The target is the transcription regulator PadR N-terminal domain-containing protein from Bacillota.

Target sequence: MNSTQMLKGILEGCLLAVISEEEVYGYEMTQKLELYGFNMVSEGSIYPLLIRMKKEGLVTTTTKSSESGPKRKYYSLTDKGKEQLESFIGIWKDISTSVNKLLEGK

Starting nanobody binder, numbered sequentially along the chain: QWQLVESGGGLVQAGGSLRLSCTASGFTVSDADMGWYRQTAGNEREWVAFIYDDGVILYADSVKGRFTISRDNAKNTVYLQMNSLKPEDTAVYYCAAFVILQMRSSWGQGTPVTVSS

All structures and binding outcomes here are computational estimates, and none has been measured.

## Mutant 1

Binder Tyr52 hydrogen-bonds to the backbone of target Pro48 and lies against Pro48 and Arg52. Binder Val56 touches target Arg52, Phe98 covers target Gly44 and Pro48, and Leu101 meets target Ser3. Would Tyr52Asn + Val56Thr + Phe98Arg + Leu101Val make binding worse or better?

Worse, by prediction, so the starting sequence remains the working design. No reliable pose emerges, but removing both rings from target Pro48 may cost nonpolar packing.

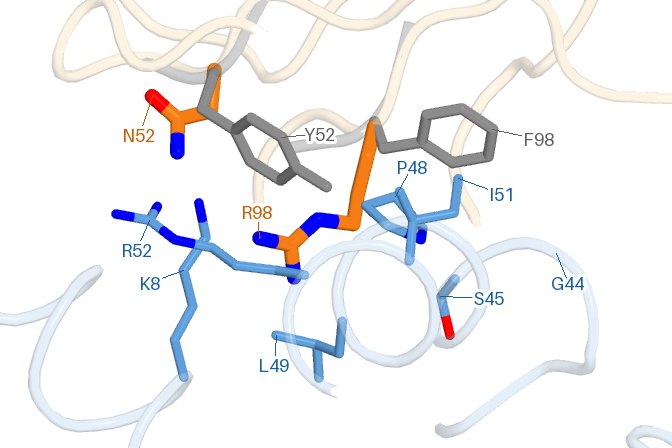
Phe98Arg and Tyr52Asn are overlaid on the earlier pose near target Gly44, Pro48 and Arg52, with old side chains gray, new ones orange and target residues blue. Dashes in these pictures mark polar contacts in a single prediction; the discussion ignores those that don't recur across predictions.

## Mutant 2

Binder Tyr52 rests on target Pro48 and Arg52, and Leu58 on target Ile51 and Lys55, while binder Arg104 has no steady partner. What is the impact of Tyr52Gly + Leu58Glu + Arg104Lys?

Predicted binding strength decreases, and the new contacts are uncertain. Glycine removes the ring and glutamate puts charge beside target Ile51, either of which could hurt.

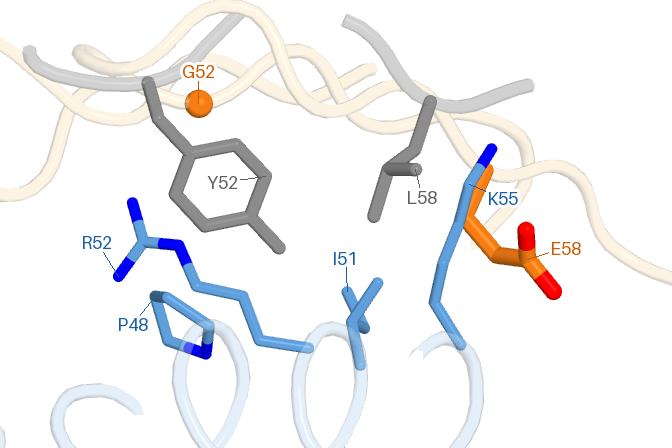
Leu58Glu and Tyr52Gly appear with target Pro48, Ile51, Arg52 and Lys55.

## Mutant 3

Binder Ile100 touches target Thr4, Leu7, Lys8 and Leu11, while binder Tyr52 and Leu58 line the target helix from Pro48 to Lys55. How does Tyr52Leu + Leu58Gln + Ile100Leu stack up against the working design?

Behind it in predicted binding. Without a dependable pose, the contacts cannot say which mutation matters.

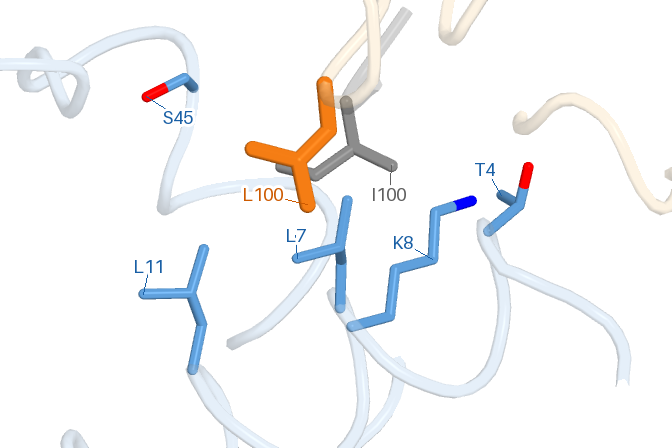
Ile100Leu is shown with target Thr4, Leu7, Lys8 and Leu11.

## Mutant 4

Would the binder bind better or worse after Tyr52His + Leu58Tyr, which replaces the ring on target Pro48 and Arg52 and the leucine on target Ile51 and Lys55?

Worse, the prediction suggests, with no settled pose. The smaller, more polar histidine may cover the proline poorly, though neither mutation is tested alone.

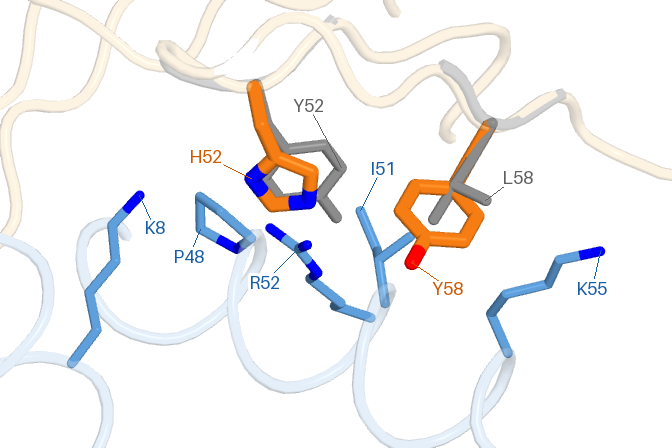
Tyr52His + Leu58Tyr is overlaid on the earlier pose beside target Pro48, Ile51, Arg52 and Lys55.

## Mutant 5

Binder Tyr52 and Phe98 both press against target Pro48. Does Tyr52Val + Phe98Val gain or lose affinity?

It loses predicted affinity and cannot be placed reliably. Valine is nonpolar but short, so shrinking both residues may leave the proline poorly covered.

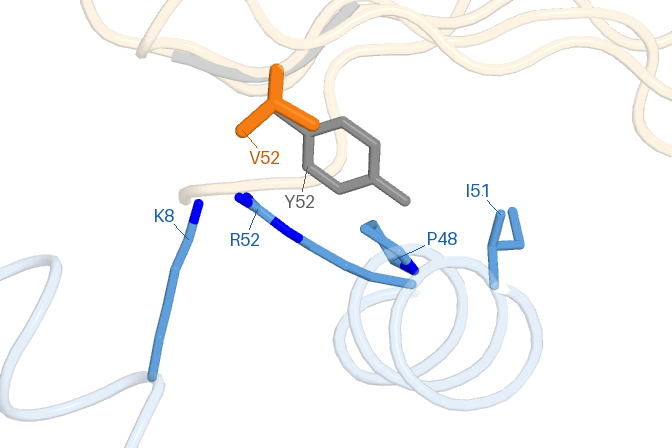
Tyr52Val is overlaid on the earlier pose near target Lys8, Pro48, Ile51 and Arg52.

## Mutant 6

Binder Asp33 forms a salt bridge with target Lys8 and touches target Pro48, while binder Val56 meets target Arg52. What happens to binding with Asp33Tyr + Val56Trp?

It is predicted to stay put, and the working design stands. Tyr33 lies against target Lys8, Pro48 and Leu49, and Trp56 against target Arg52 and Lys55. Binder Phe98 trades target Gly44 for Ser45, and Ile100 loses target Leu7 and Leu11. The added packing may offset these losses and the missing salt bridge.

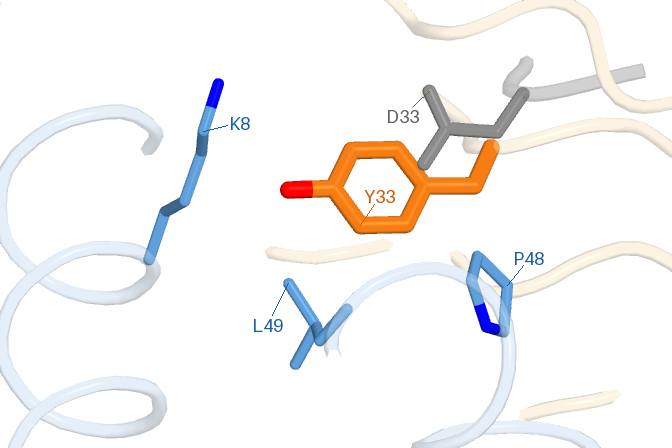
Asp33Tyr appears with target Lys8, Pro48 and Leu49.

## Mutant 7

Binder Val56 contacts target Arg52, and Leu58 contacts target Ile51 and Lys55. Hypothetically, would Val56Trp + Leu58Trp make binding worse or better?

Worse, as computed, and the pose is unclear. Trp56 is tolerated in mutant 6, so Trp58, or two bulky rings together, may crowd the target helix.

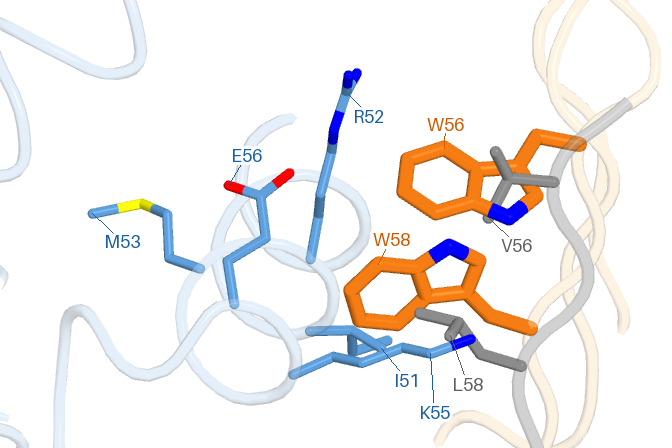
Val56Trp + Leu58Trp is shown with target Ile51, Arg52, Lys55 and Glu56.

## Mutant 8

Binder Asp53 hydrogen-bonds to target Gln5 and pairs with target Lys8, while binder Met103 rests on target Met40 and Val41. How does Asp53Asn + Met103Val affect binding strength?

Modelled strength decreases, with no trustworthy pose. Asparagine gives up the charge that attracts lysine, and valine lacks methionine's reach. Either could be responsible.

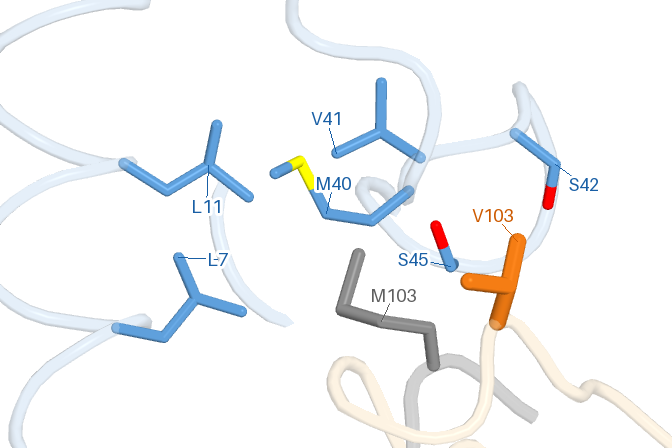
Met103Val appears with target Leu7, Leu11, Met40, Val41 and Ser42.

## Mutant 9

Binder Tyr52 hydrogen-bonds to the backbone of target Pro48, and Phe98 covers target Gly44 and Pro48. How does Tyr52Phe + Phe98Tyr compare with the working design?

Ahead of it in predicted binding, so both mutations carry forward. Phe52 loses the hydrogen bond but still lies against target Pro48 and Arg52, while Tyr98 adds target Ser45. Packing at position 52 seems to matter more than the hydroxyl, though either mutation could supply the gain.

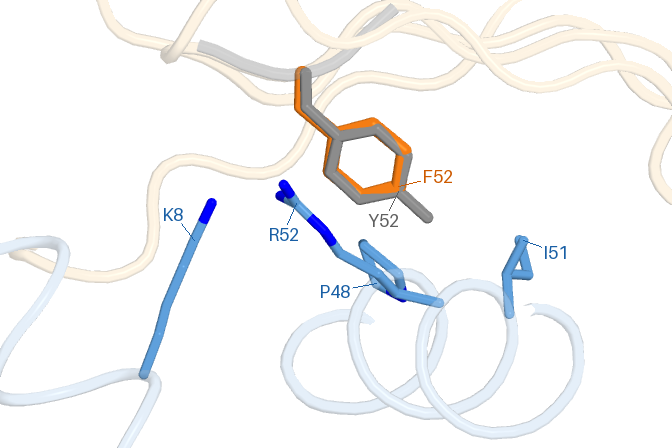
Tyr52Phe is shown with target Lys8, Pro48, Ile51 and Arg52.

## Mutant 10

Binder Phe52, Val56 and Leu58 together span target Pro48, Arg52 and Lys55, and Tyr98 covers target Gly44, Ser45 and Pro48. Is binding better or worse after Phe52Gly + Val56Glu + Leu58Glu + Tyr98Phe?

Far worse, by prediction, with no clear pose. Glutamates could attract the target's arginine and lysine, but apparently cannot make up for the lost packing.

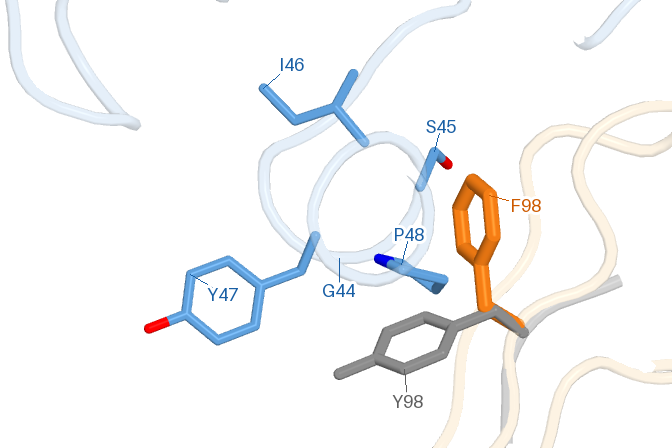
Tyr98Phe is overlaid on the earlier pose near target Gly44, Ser45 and Pro48.

## Mutant 11

Binder Leu58 touches target Lys55, Tyr98 covers target Gly44, Ser45 and Pro48, and Ser105 meets target Gly44. Binder Val99 has no steady partner. Does Leu58Tyr + Tyr98Thr + Val99Ser + Ser105Thr gain or lose affinity?

It gains predicted affinity and becomes the working design. Tyr58 spans target Arg52 and Lys55, Thr98 keeps target Ser45 and Pro48, and Thr105 hydrogen-bonds to the backbone of target Gly44. Ser99 still lacks a steady partner. Binder Trp47 gains target Tyr47, while Asp33 leaves target Pro48 and Leu101 loosens from target Ser3. Broader helix coverage and the new hydrogen bond may both contribute.

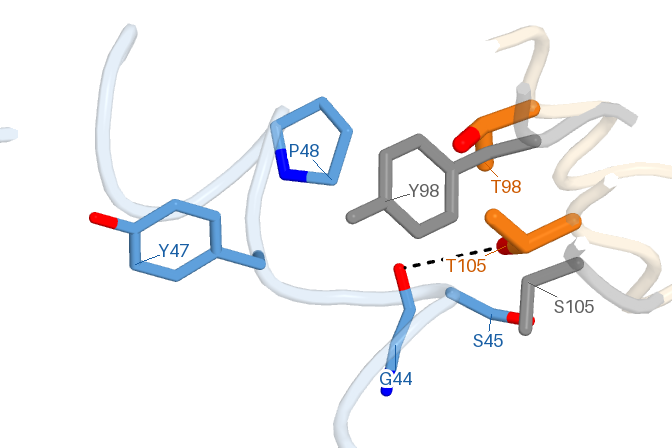
Tyr98Thr and Ser105Thr appear with target Gly44, Ser45, Tyr47 and Pro48.

## Mutant 12

Binder Ile100 rests on target Lys8 and Leu11, while Leu101 only grazes target Ser3, Thr4 and Leu7. What happens to binding with Ile100Leu + Leu101Ser?

It is predicted to fall sharply, and the pose becomes uncertain. Leucine's different branching may fit poorly in this setting, but the contacts do not explain so large a drop.

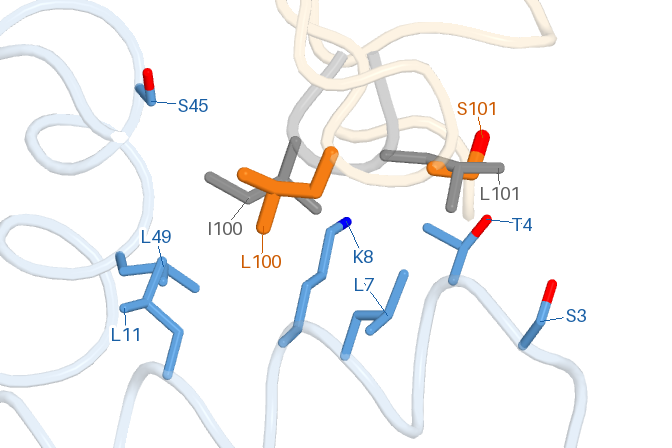
Ile100Leu + Leu101Ser is shown with target Ser3, Thr4, Leu7, Lys8 and Leu11.

## Mutant 13

Binder Asp33 pairs with target Lys8, Val56 touches target Arg52, Leu101 grazes the target's N-terminal end, and Thr105 hydrogen-bonds to target Gly44. Would Asp33Met + Val56Thr + Leu101Ala + Thr105Ser make binding worse or better?

Worse, as modelled. Met33 reaches target Pro48 and Leu49, and binder Ile100 also gains that leucine, but Thr56, Ala101 and Ser105 hardly meet the target. The lost salt bridge, hydrogen bond and packing probably outweigh the gains.

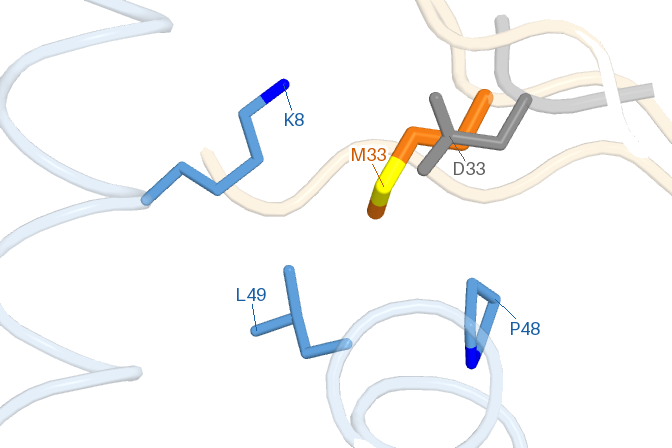
Asp33Met appears with target Lys8, Pro48 and Leu49.

## Mutant 14

The backbone of binder Tyr59 hydrogen-bonds to target Lys55, and binder Thr105 bonds to the backbone of target Gly44. What is the impact of Tyr59Phe + Thr105Val?

Predicted binding strength is about the same, and neither mutation is kept. Phe59 retains the backbone bond, which needs no hydroxyl. Val105 nestles against target Gly44 and Ser45, perhaps compensating for its lost hydrogen bond.

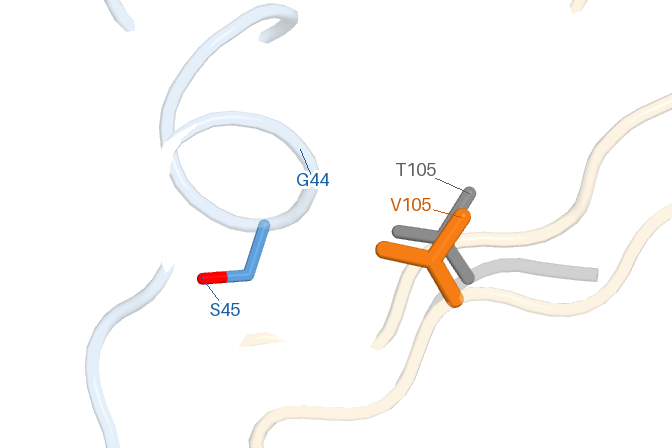
Thr105Val is shown with target Gly44 and Ser45.

## Mutant 15

Binder Asp33 and Asp54 form salt bridges with target Lys8 and Arg52, respectively, while binder Phe52 and Tyr58 together cover target Pro48, Arg52 and Lys55. How does Asp33Asn + Phe52Tyr + Asp54Arg + Tyr58Asn stack up against the working design?

Far behind in predicted binding, with no reliable pose. Repulsion between binder Arg54 and target Arg52 is a plausible cause, alongside the lost salt bridges and the missing ring at position 58.

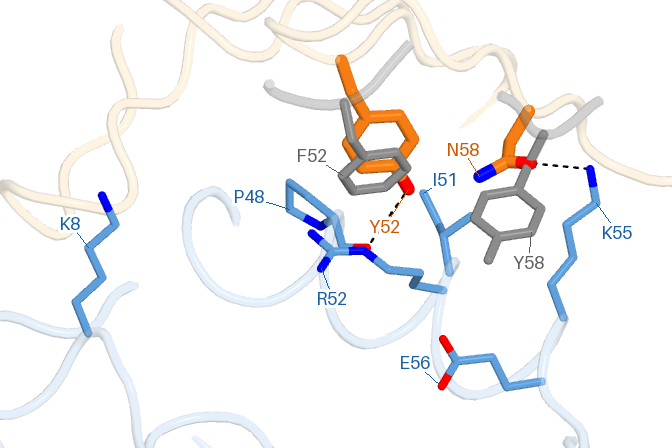
Phe52Tyr and Tyr58Asn appear with target Pro48, Arg52, Lys55 and Glu56.

## Mutant 16

Binder Phe52 contacts target Pro48 and Arg52, Thr98 contacts target Ser45 and Pro48, and Ile100 contacts target Lys8 and Leu11. Would binding be better or worse after Phe52Glu + Thr98Met + Ile100Asn?

Much worse, the prediction suggests, and the new contacts are unresolved. Glutamate and asparagine replace nonpolar side chains and may be costly to bury.

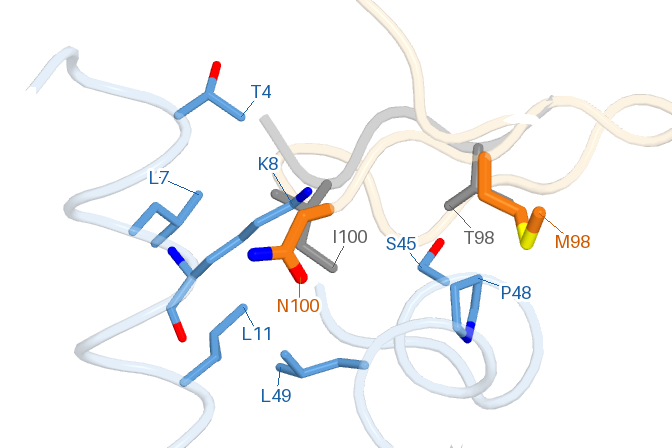
Ile100Asn and Thr98Met are overlaid on the earlier pose near target Lys8, Leu11, Ser45 and Pro48.

## Mutant 17

Binder Met34 has no steady target contact, and Leu101 has only faint ones. Binder Thr98 touches target Ser45 and Pro48, and Thr105 hydrogen-bonds to target Gly44. Does Met34Asn + Thr98Phe + Leu101Ala + Thr105Ser gain or lose affinity?

It loses a great deal of predicted affinity and has no dependable pose. Phe98 and Ser105 both occur in the starting design, so suspicion falls partly on Met34Asn, which may disturb a position usually buried in the nanobody core.

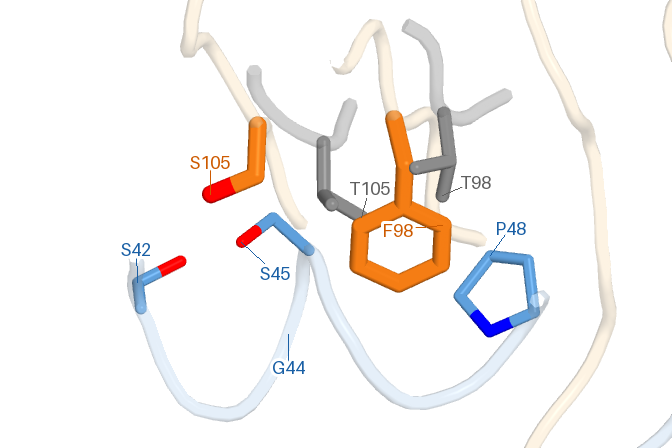
Thr98Phe and Thr105Ser are shown with target Ser42, Gly44, Ser45 and Pro48.

## Mutant 18

Binder Asp33 pairs with target Lys8, Ile100 rests on target Lys8 and Leu11, and Leu101 grazes target Ser3, Thr4 and Leu7. What happens to binding with Asp33Val + Ile100Leu + Leu101Ser?

It is predicted to rise sharply, and all three mutations are kept. Val33 meets target Pro48, Leu100 meets target Lys8 and Leu49, and Ser101 meets target Gln5. Binder Phe50 gains target Tyr47, Phe52 gains target Leu49, and Tyr58 hydrogen-bonds to target Arg52. Binder Val56 leaves that arginine, and the hydrogen bonds from binder Asp53 to target Gln5 and from Thr105 to target Gly44 disappear.

Only Asp33Val separates this from mutant 12, so it accounts for the turnaround in this background. A compact nonpolar residue may let its neighbors settle around target Pro48 and Leu49.

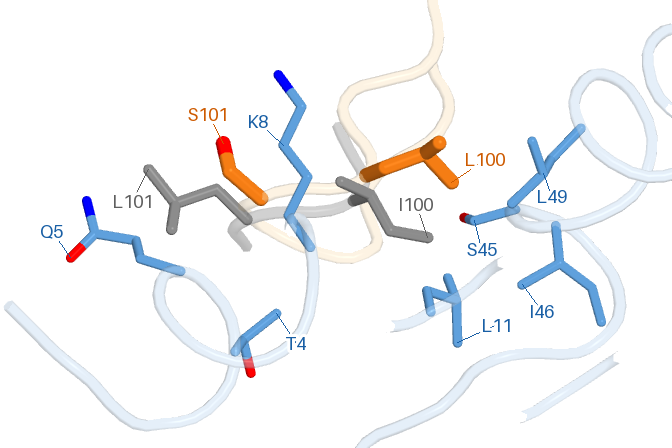
Ile100Leu and Leu101Ser appear with target Gln5, Lys8, Leu11 and Leu49.

## The resulting design

Mutant 18 is the best overall, with far better predicted binding than the start. It carries Asp33Val + Tyr52Phe + Leu58Tyr + Phe98Thr + Val99Ser + Ile100Leu + Leu101Ser + Ser105Thr.

Final sequence: QWQLVESGGGLVQAGGSLRLSCTASGFTVSDAVMGWYRQTAGNEREWVAFIFDDGVIYYADSVKGRFTISRDNAKNTVYLQMNSLKPEDTAVYYCAATSLSQMRTSWGQGTPVTVSS

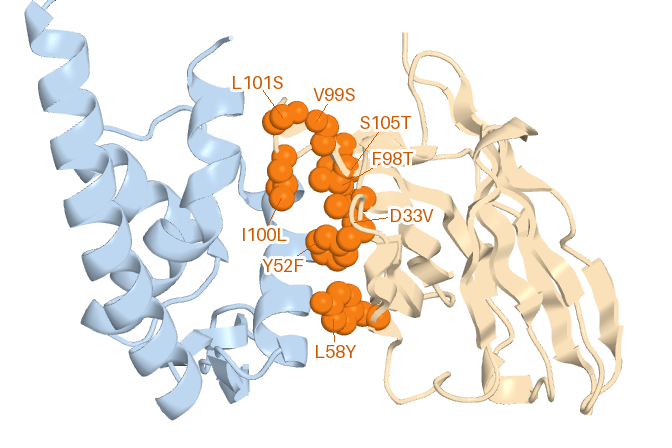
The whole final complex shows the target in pale blue, the binder in pale orange and the side chains that differ from the start as orange spheres.

## What this target wants

The predictions favor nonpolar coverage of target Tyr47, Pro48, Leu49 and Ile51. The binder supplies it with aromatic Tyr37, Trp47, Phe50 and Phe52, together with compact Val33 and aliphatic Leu100. Binder position 98 needs no ring, since threonine serves in the best design. Leu100 and Ser101 are favored as a pair only alongside Val33.

Around that patch, the predictions favor complementary polar groups. Binder Asp53, Asp54 and Asp61 pair with target Lys8, Arg52 and Lys55, respectively, and binder Tyr58 offers both packing and hydrogen bonds to target Arg52 and Glu56. The long binder Met103 reaches target Thr4, Val41, Ser42 and Ile46. Binder Thr105 hydrogen-bonds to target Ser45, although valine is tolerated there in an earlier background.

The predictions disfavor mutants that shrink binder position 52 or make it strongly polar, remove the acids at 53 or 54, place tryptophans at both 56 and 58, or put asparagine at 34 or 100. These changes all come in combination, so the cost of each remains an inference.